Engineer: The target is the ferredoxin-type protein NapF from Rhodospirillales.

Target sequence: MSGLMSRRTLLTRRTESRAPSGPRPPWSIDTFAAACDGCGACLTSCPEHILVKGADGRPVVDFTRGGCTFCGDCDTACVARDGRPAAIDRKAFDGAGSLPVLARLGAACISIQGVTCRLCGDPCESRAIKFRPLPGGRVLPEIADESCNGCGVCVSTCPVGALSMAPLVRA

Starting binder: QSYLYLIFKKLDKKNEYKIKIYRGDELKPEFPTRLNERVIRTLKLLLARQYRIKESYIKVFIIQ

Predicted starting complex, target first:
């Protein structure tokens, strides 16, 4: 048994109430933590109300509250000031926007358990969720990672909490 | 026609339930869920559509 593992566990105490975790808002620059002062303007401006303060007092997306529509209001609210660049800067990015997370289907999915359900597909605008037919009228939801933009709308849509957003890790 | 029984049995963990769905001799595999009003309403709608029955034929029981 490694004492380093036990010592690390003892030194990094886990809190009873975990601070919200999640990706930064879309179009967040690489130096987000240095640029963002935690002013909260993006939280107030988000029409979906999905931005909350994370452990560092800076914004993260909380997918339990809903998903990102990539509307750009957080970018508009985030202004450069005090010699720092805007931490959210849509102009520095190409394309329609994405978040660095992917939808993942868990074992709680009622469609896997034989209750026909396609609810997560309806709000998926990138069409990343396909439904493979199975015998008996069942369907198997499958997520095409390359099509998922990380919006997370499917998480709050699922009635049984079978979907989550996991960090994007590409080899 | 036959009633469909949607049964939630409480597990030892807080707000965790085991779902049993049964109609006539048909019994689906049990699976875990969290329980709230949205889960109950959504399951009733989905099951009514799947079995082509009215929601009034779906009986819901919550067992401690």
């Amino acid at each position: 048994m490694s004492g380093l593992m036990s010592r690390r566990t003892l030194l990094t105490r886990r809190t009873e109430s975990r601070a919200p975790s999640g990706p930064r808002p879309p179009w967040s620059i690489d130096t987000f933590a240095a640029a963002c002062d935690g002013c909260g303007a993006c939280l107030t401006s988000c029409p979906e109300h999905i931005l909350v303060k994370g452990a560092d007092g800076r914004p993260v997306v909380d997918f339990t509250r809903g998903g990102c529509t990539f509307c750009g209001d957080c970018d508009t609210a985030c202004v450069a000031r005090d010699g720092r660049p805007a931490a959210i800067d849509r102009k520095a990015f190409d394309g329609a926007g994405s978040l660095p997370v992917l939808a993942r289907l868990g074992a709680a999915c009622i469609s896997i358990q034989g209750v026909t359900c396609r609810l997560c597909g309806d709000p998926c605008e990138s069409r990343a969720i396909k439904f493979r037919p199975l015998p008996g009228g069942r369907v198997l939801p499958e997520i095409a990672d390359e099509s998922c933009n990380g919006c997370g709308v499917c998480v709050s849509t699922c009635p049984v909490g079978a979907l989550s957003m996991a960090p994007l890790v590409r080899a | 026609q036959s009633y469909l029984y949607l049964i939630f049995k409480k597990l030892d963990k807080k707000n965790e339930y085991k779902i049993k769905i049964y109609r006539g001799d048909e019994l689906k595999p049990e699976f875990p869920t969290r329980l709230n009003e949205r889960v109950i309403r959504t399951l009733k709608l989905l099951l009514a559509r799947q079995y082509r029955i009215k929601e009034s034929y779906i009986k819901v029981f919550i067992i401690q």

Analyst: All structures and binding outcomes here are computational predictions, not measurements.

Engineer: The first step pairs I19L and T42V in the binder. I19, on a strand, has no lasting target contact, while T42, on the helix, packs against the target's P159.

Analyst: The variant is about as good a predicted binder as the start, which remains the running best. L19 stays clear of the target, and V42 still meets P159, probably because valine resembles threonine in shape. The binder's R34 picks up the target's V160, while its Q50 stops packing on the target's V115.

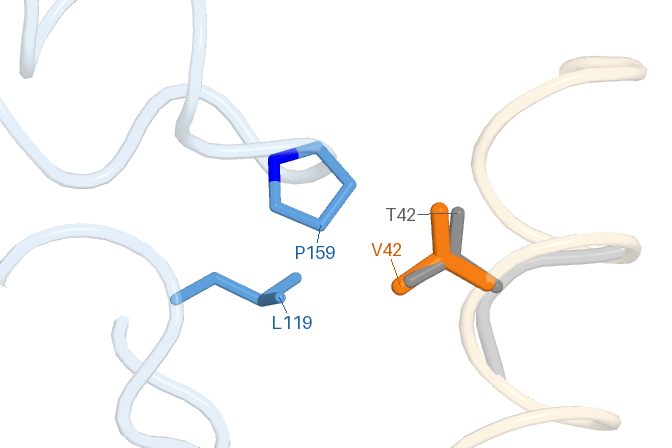
T42V near the target's L119 and P159, with the old side chain gray, the new one orange and target residues blue. These views use one predicted model apiece and draw its polar contacts as dashes; a bond that most other predictions lack is treated as absent in the text.

Engineer: What about F31Q? The binder's F31 lies on a strand, against the target's helical I110 and Q113.

Analyst: That gives a poorer predicted binder, so F31 stays. No reliable pose emerges, but a polar amide is presumably a weak substitute for an aromatic ring against I110.

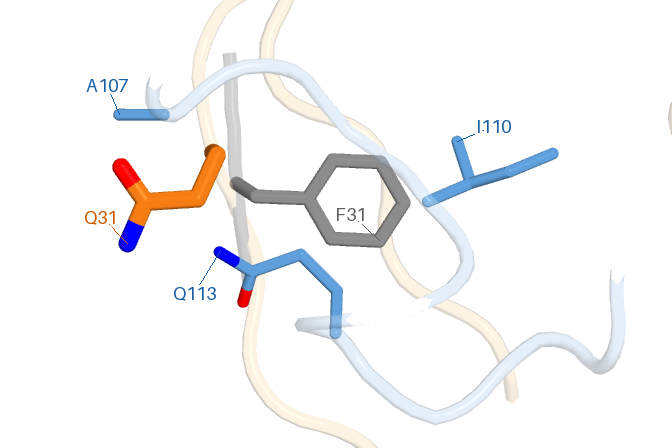
F31Q overlaid on the earlier pose, near the target's A107, I110 and Q113.

Engineer: And T42D, at the binder's contact with the target's P159?

Analyst: It is a poorer predicted binder and is dropped. The pose is uncertain. Valine was tolerated here, so the likely problem is a charge that must shed water to sit against a nonpolar proline ring.

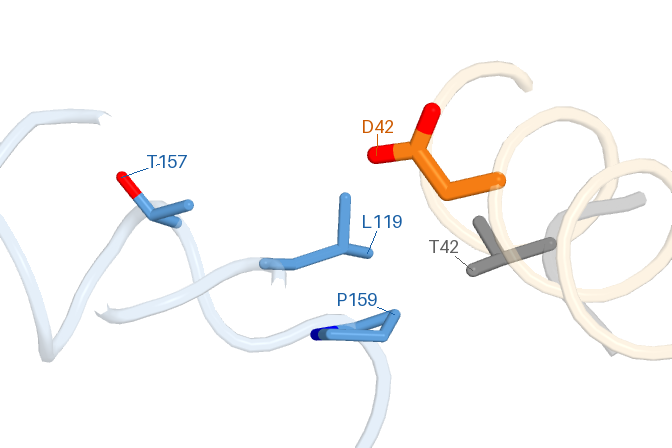
T42D beside the target's L119, T157 and P159.

Engineer: Next come F31L and L43A. The binder's F31 packs on the target's I110 and Q113, and its helical L43 just grazes I110 and V115.

Analyst: Together they make a poorer predicted binder, with no dependable pose, and neither is kept. Both remove nonpolar bulk near I110, which may leave a gap, but their effects can't be separated.

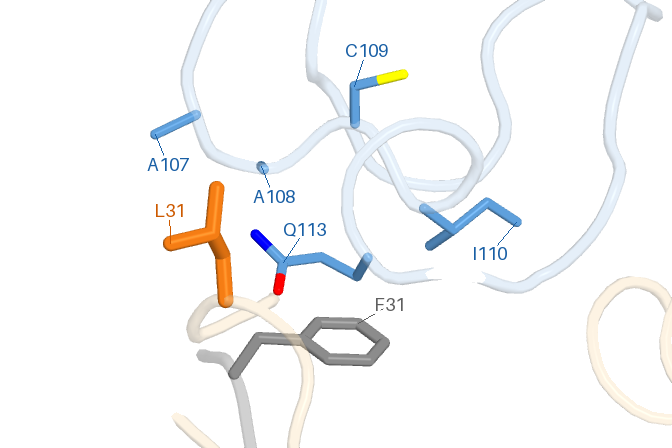
F31L overlaid on the earlier pose, with the target's C109, I110 and Q113.

Engineer: How does L46K fare? L46, on the binder's helix, rests on the target's C117 and L119.

Analyst: The lysine variant is a poorer predicted binder, so leucine stays. Its placement is unresolved, though a charged amine would plausibly be costly to bury against these hydrophobic side chains.

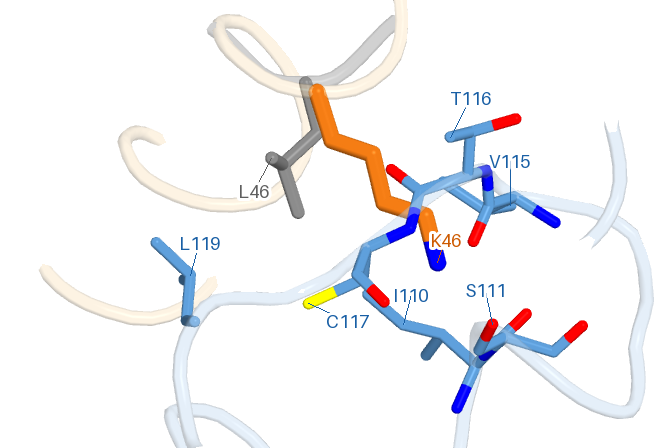
L46K overlaid on the earlier pose, near the target's V115, C117 and L119.

Engineer: What does S2N do? The binder's S2 is a loop residue with no regular target contact.

Analyst: It is neither a better nor a poorer predicted binder, and the running best stands. N2 makes no lasting contact either.

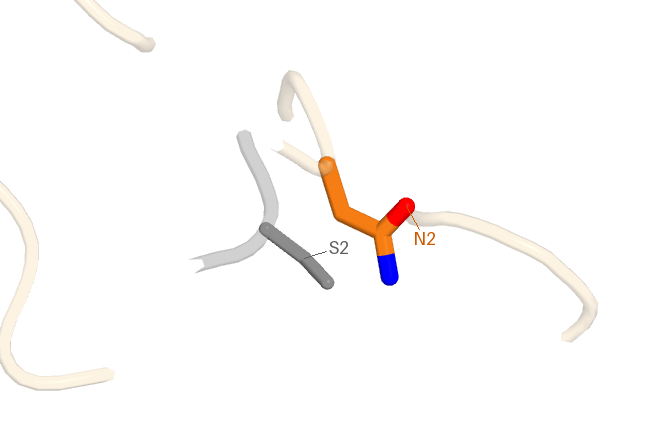
S2N, with no target residue close enough to draw.

Engineer: And D12N, in a binder loop that also lacks steady contact with the target?

Analyst: This is an equally good predicted binder, more or less, and isn't adopted. N12 stays off the target, so the lost charge probably lies too far away to matter.

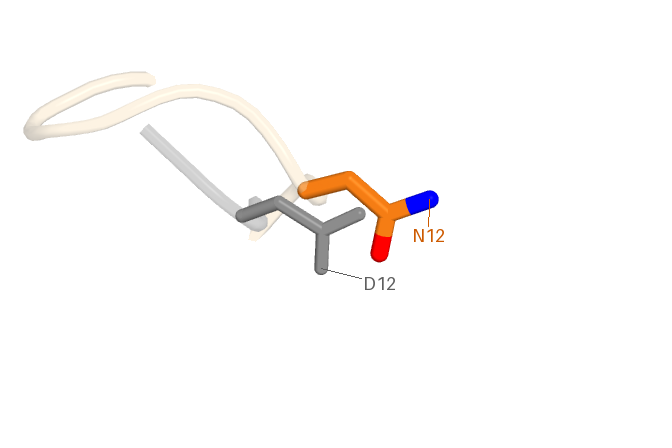
D12N, with no target residue within drawing range.

Engineer: Now T33I. The binder's T33, on the same strand as F31, only brushes the target's V160.

Analyst: The result is a better predicted binder and becomes the running best. I33 packs against V160, although the binder's Q50 loses its packing on the target's V115. Replacing a hydroxyl with a longer hydrocarbon branch likely closes the gap to V160, while keeping the beta-branching that suits a strand.

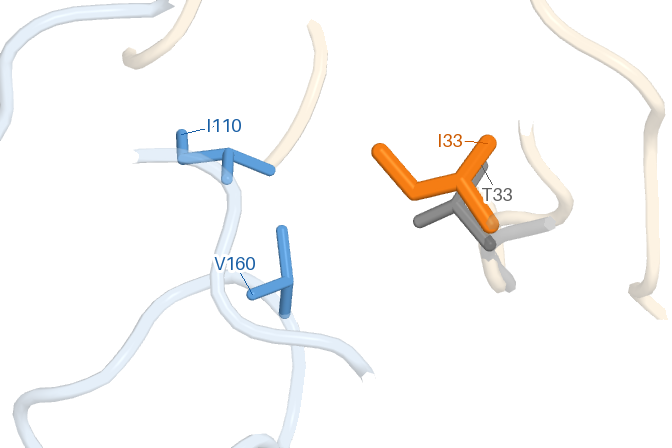
T33I with the target's I110 and V160.

Engineer: What about R34P next door? In the running best, this binder loop residue has no consistent target contact.

Analyst: Proline makes it a better predicted binder, and the change is carried forward with T33I. P34 rests on the target's V160, and the binder's R38 adds packing on the target's P159. The ring may both supply a compact nonpolar surface and hold the loop in a useful shape.

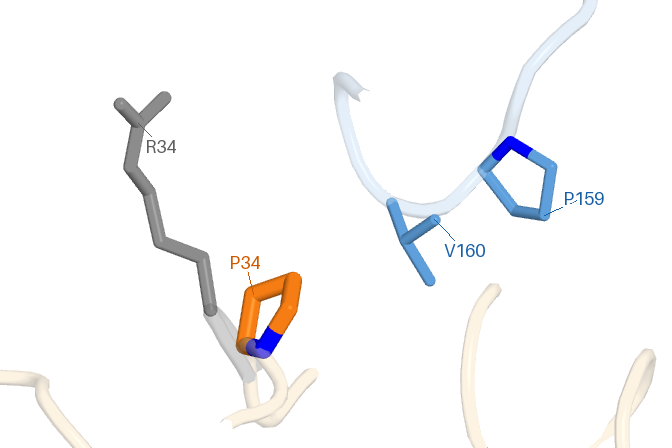
R34P beside the target's P159 and V160.

Engineer: The next step is L46I. The binder's L46 now packs on the target's V115 and C117.

Analyst: It comes out a poorer predicted binder, so L46 remains. I46 touches C117 and L119 instead, and the binder's K28 loses a hydrogen bond to the backbone of the target's G114. Isoleucine is no less hydrophobic, so shape is the likelier cause, since it branches closer to the backbone.

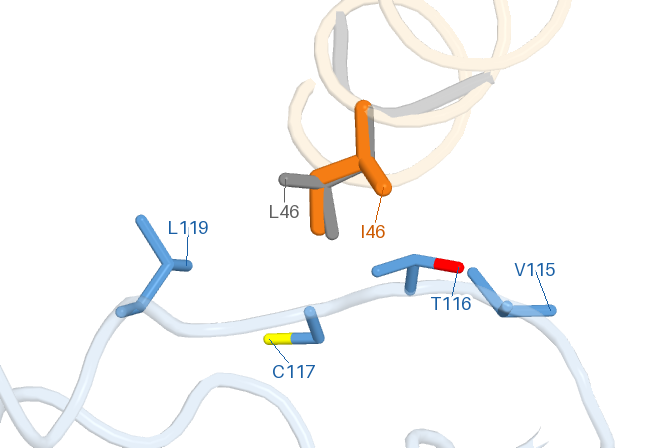
L46I near the target's V115, C117 and L119, with the old binder overlaid on the new pose.

Engineer: And L46A, at that same contact with the target's V115 and C117?

Analyst: That is a far poorer predicted binder and is discarded. A46 only skims the target's I110, V115 and T116. The binder's V39 gains packing on V160 and its L43 on I110, while its Q50 stops packing on T116. A lone methyl group apparently cannot fill leucine's space, and the shifted contacts don't compensate.

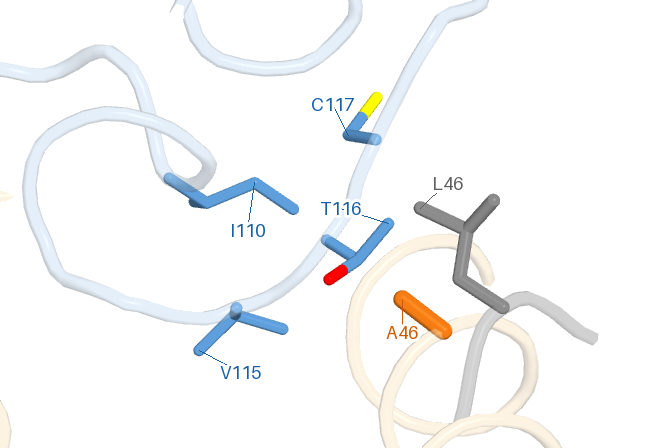
L46A with the target's I110, V115, T116 and C117.

Engineer: Take V39K with T42A, both on the binder's helix. V39 lightly touches the target's P159, and T42 packs against it.

Analyst: The pair yields a much poorer predicted binder with no trustworthy pose, and isn't kept. Adding charge beside P159 or removing bulk from it could be responsible, or both could.

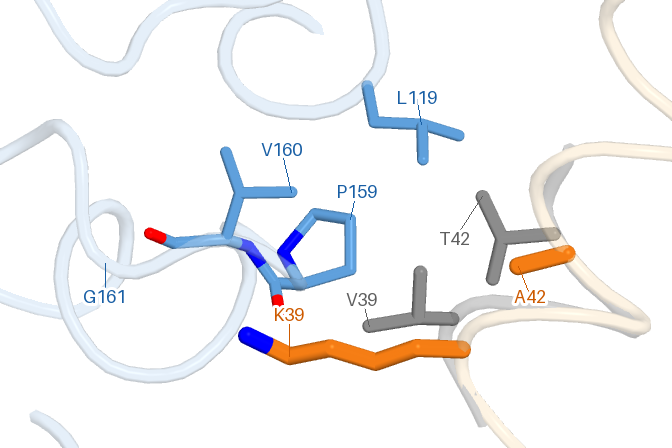
V39K and T42A overlaid on the earlier pose, near the target's L119, P159 and V160.

Engineer: What happens with P34V? The binder's P34 sits against the target's V160.

Analyst: Valine leaves a poorer predicted binder, so proline stays. V34 has no stable target contact. Being small and nonpolar seems insufficient here, which supports a role for proline's ring and constrained backbone.

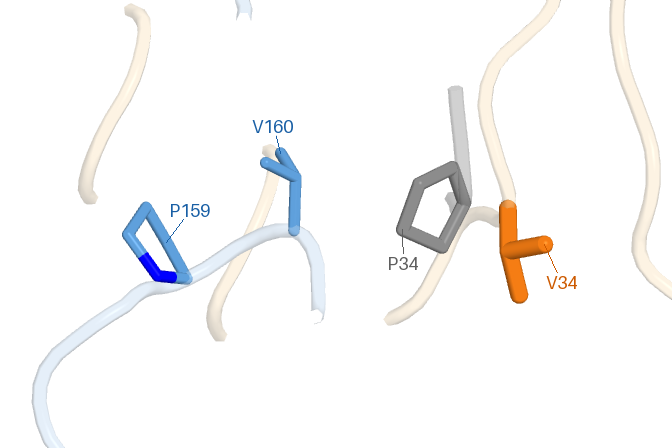
P34V near the target's P159 and V160.

Engineer: Now L46T and Q50L. The binder's L46 packs on the target's V115 and C117. Its Q50, a helical turn along, hydrogen-bonds to the backbone of the target's G114 and T116 and packs on T116.

Analyst: This variant is a far poorer predicted binder, and both changes are dropped. Its pose is unclear. Threonine is smaller and more polar than leucine, and leucine's side chain cannot replace glutamine's hydrogen bonds, so either change might account for it.

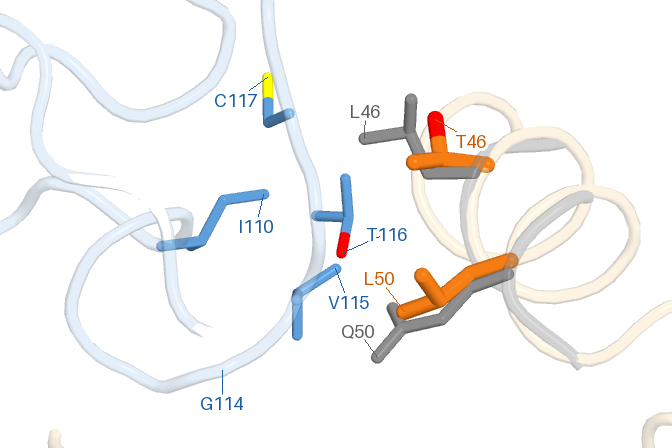
L46T and Q50L overlaid on the earlier pose, with the target's G114, V115, T116 and C117.

Engineer: How about K28E with V39K? K28, on a binder strand, hydrogen-bonds to the backbone of the target's G114, and V39 grazes the target's P159.

Analyst: They produce a much poorer predicted binder, without a settled pose, so the running best holds. Glutamate cannot donate a hydrogen bond as lysine does. V39K appears in both this pair and the one with T42A, which makes it suspect, but neither step isolates it.

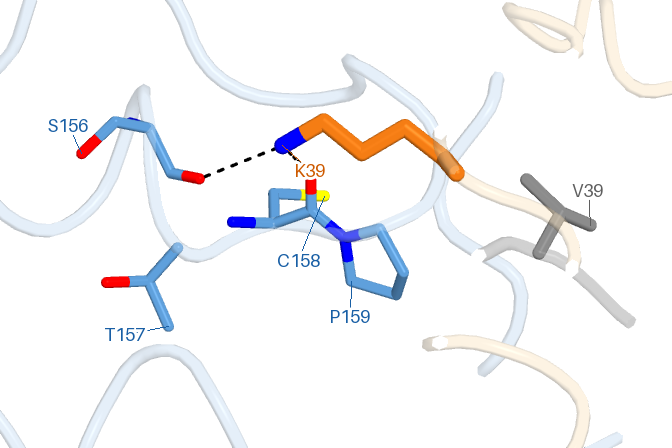
V39K beside the target's S156, T157, C158 and P159.

Engineer: And Q50Y alone, where the binder's glutamine bonds to the backbone of the target's G114 and T116?

Analyst: Tyrosine makes for a far poorer predicted binder, and Q50 is retained. There is no reliable pose to inspect. Glutamine's slim amide can both donate and accept hydrogen bonds along the target's loop, an arrangement a bulky ring probably cannot reproduce.

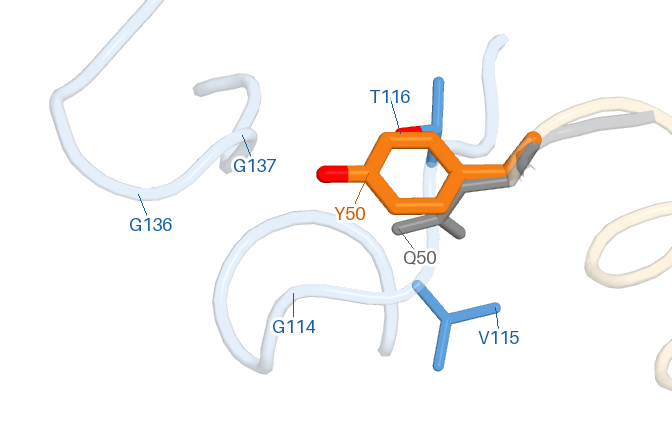
Q50Y overlaid on the earlier pose, near the target's G114, V115 and T116.

Engineer: Next is L47I. The binder's helical L47 packs on the target's V115.

Analyst: It is a much poorer predicted binder and is set aside. I47 still meets V115, but the binder's L46 no longer does, and its K28 loses the bond to the target's G114. Beta-branching may disturb the helix or its neighbors' fit, though the contacts don't fully explain so large a drop.

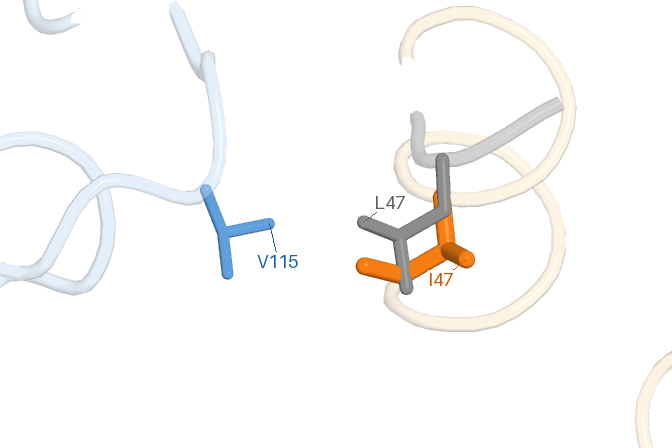
L47I with the target's V115.

Engineer: What about P29L with T42V? P29, on a binder strand, has no steady target contact, and T42 packs on the target's P159.

Analyst: The combination is a better predicted binder and takes over as the running best. L29 packs on the target's G114, V42 keeps P159, and the binder's F31 now also reaches the target's V115. The binder's K28 loses its bond to G114, so that bond seems dispensable, and its Q50 stops packing on T116. Leucine may cover the exposed glycine and suit a strand better than proline. T42V made little difference alongside I19L, which points toward P29L, but that change is never tested alone.

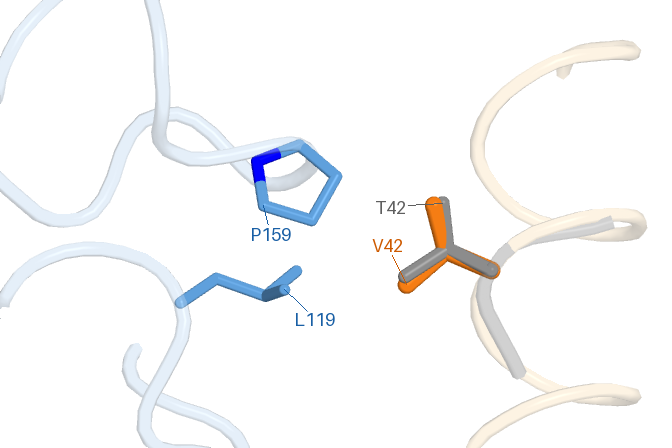
T42V near the target's L119 and P159.

Engineer: Now I33L and Q50L. The binder's I33 packs on the target's V160, and its Q50 bonds to the backbone of the target's G114 and T116.

Analyst: The outcome is a far poorer predicted binder with no convincing pose, and neither change is kept. Losing the amide fits the other Q50 replacements, but altered branching at position 33 could contribute too.

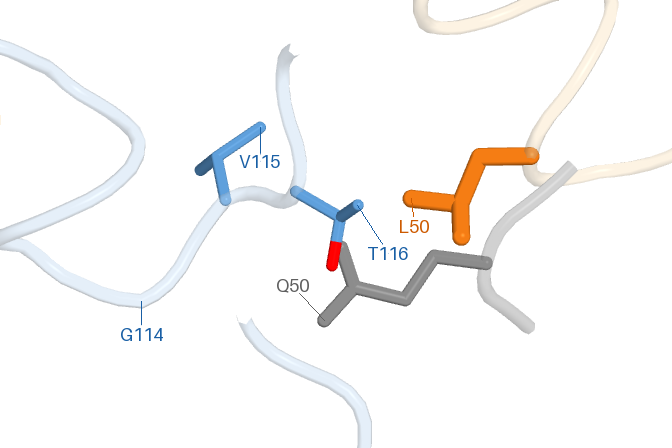
Q50L beside the target's G114, V115 and T116.

Engineer: Which design is best overall?

Analyst: The one carrying P29L, T33I, R34P and T42V. It is a far better predicted binder than the start, and its interface is modelled with confidence.

Final binder: QSYLYLIFKKLDKKNEYKIKIYRGDELKLEFPIPLNERVIRVLKLLLARQYRIKESYIKVFIIQ

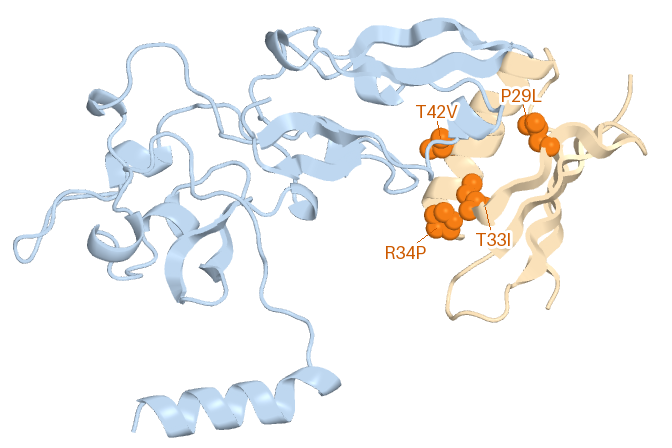
The final complex, with the target pale blue, the binder pale orange and side chains that differ from the start as orange spheres.

Engineer: So what does this target want from a binder?

Analyst: The predictions favor closely fitted nonpolar side chains on two neighboring patches, with hydrogen bonds to the target's backbone at each.

On the patch from the target's I110 to C117, they favor an aromatic F31 against I110, Q113 and V115, and leucines at binder positions 46 and 47 around V115. The binder's L43 also meets V115 and its L29 covers G114, though neither is tested alone. Its Q50 supplies the amide that bonds to G114 and T116.

On the patch from the target's S156 to V160, they favor the binder's I33 and P34 against V160, and valine or threonine at position 42 against P159. The binder's R38 bonds to the backbone of S156 and T157, but is never varied.

The predictions argue against charge at binder positions 42 and 46, shrinking L46, and replacing F31, P34 or Q50. Even swapping leucine for isoleucine at 46 or 47 lowers predicted binding, so shape seems to count alongside hydrophobicity. Mild changes away from the interface, as at binder positions 2 and 12, make little predicted difference.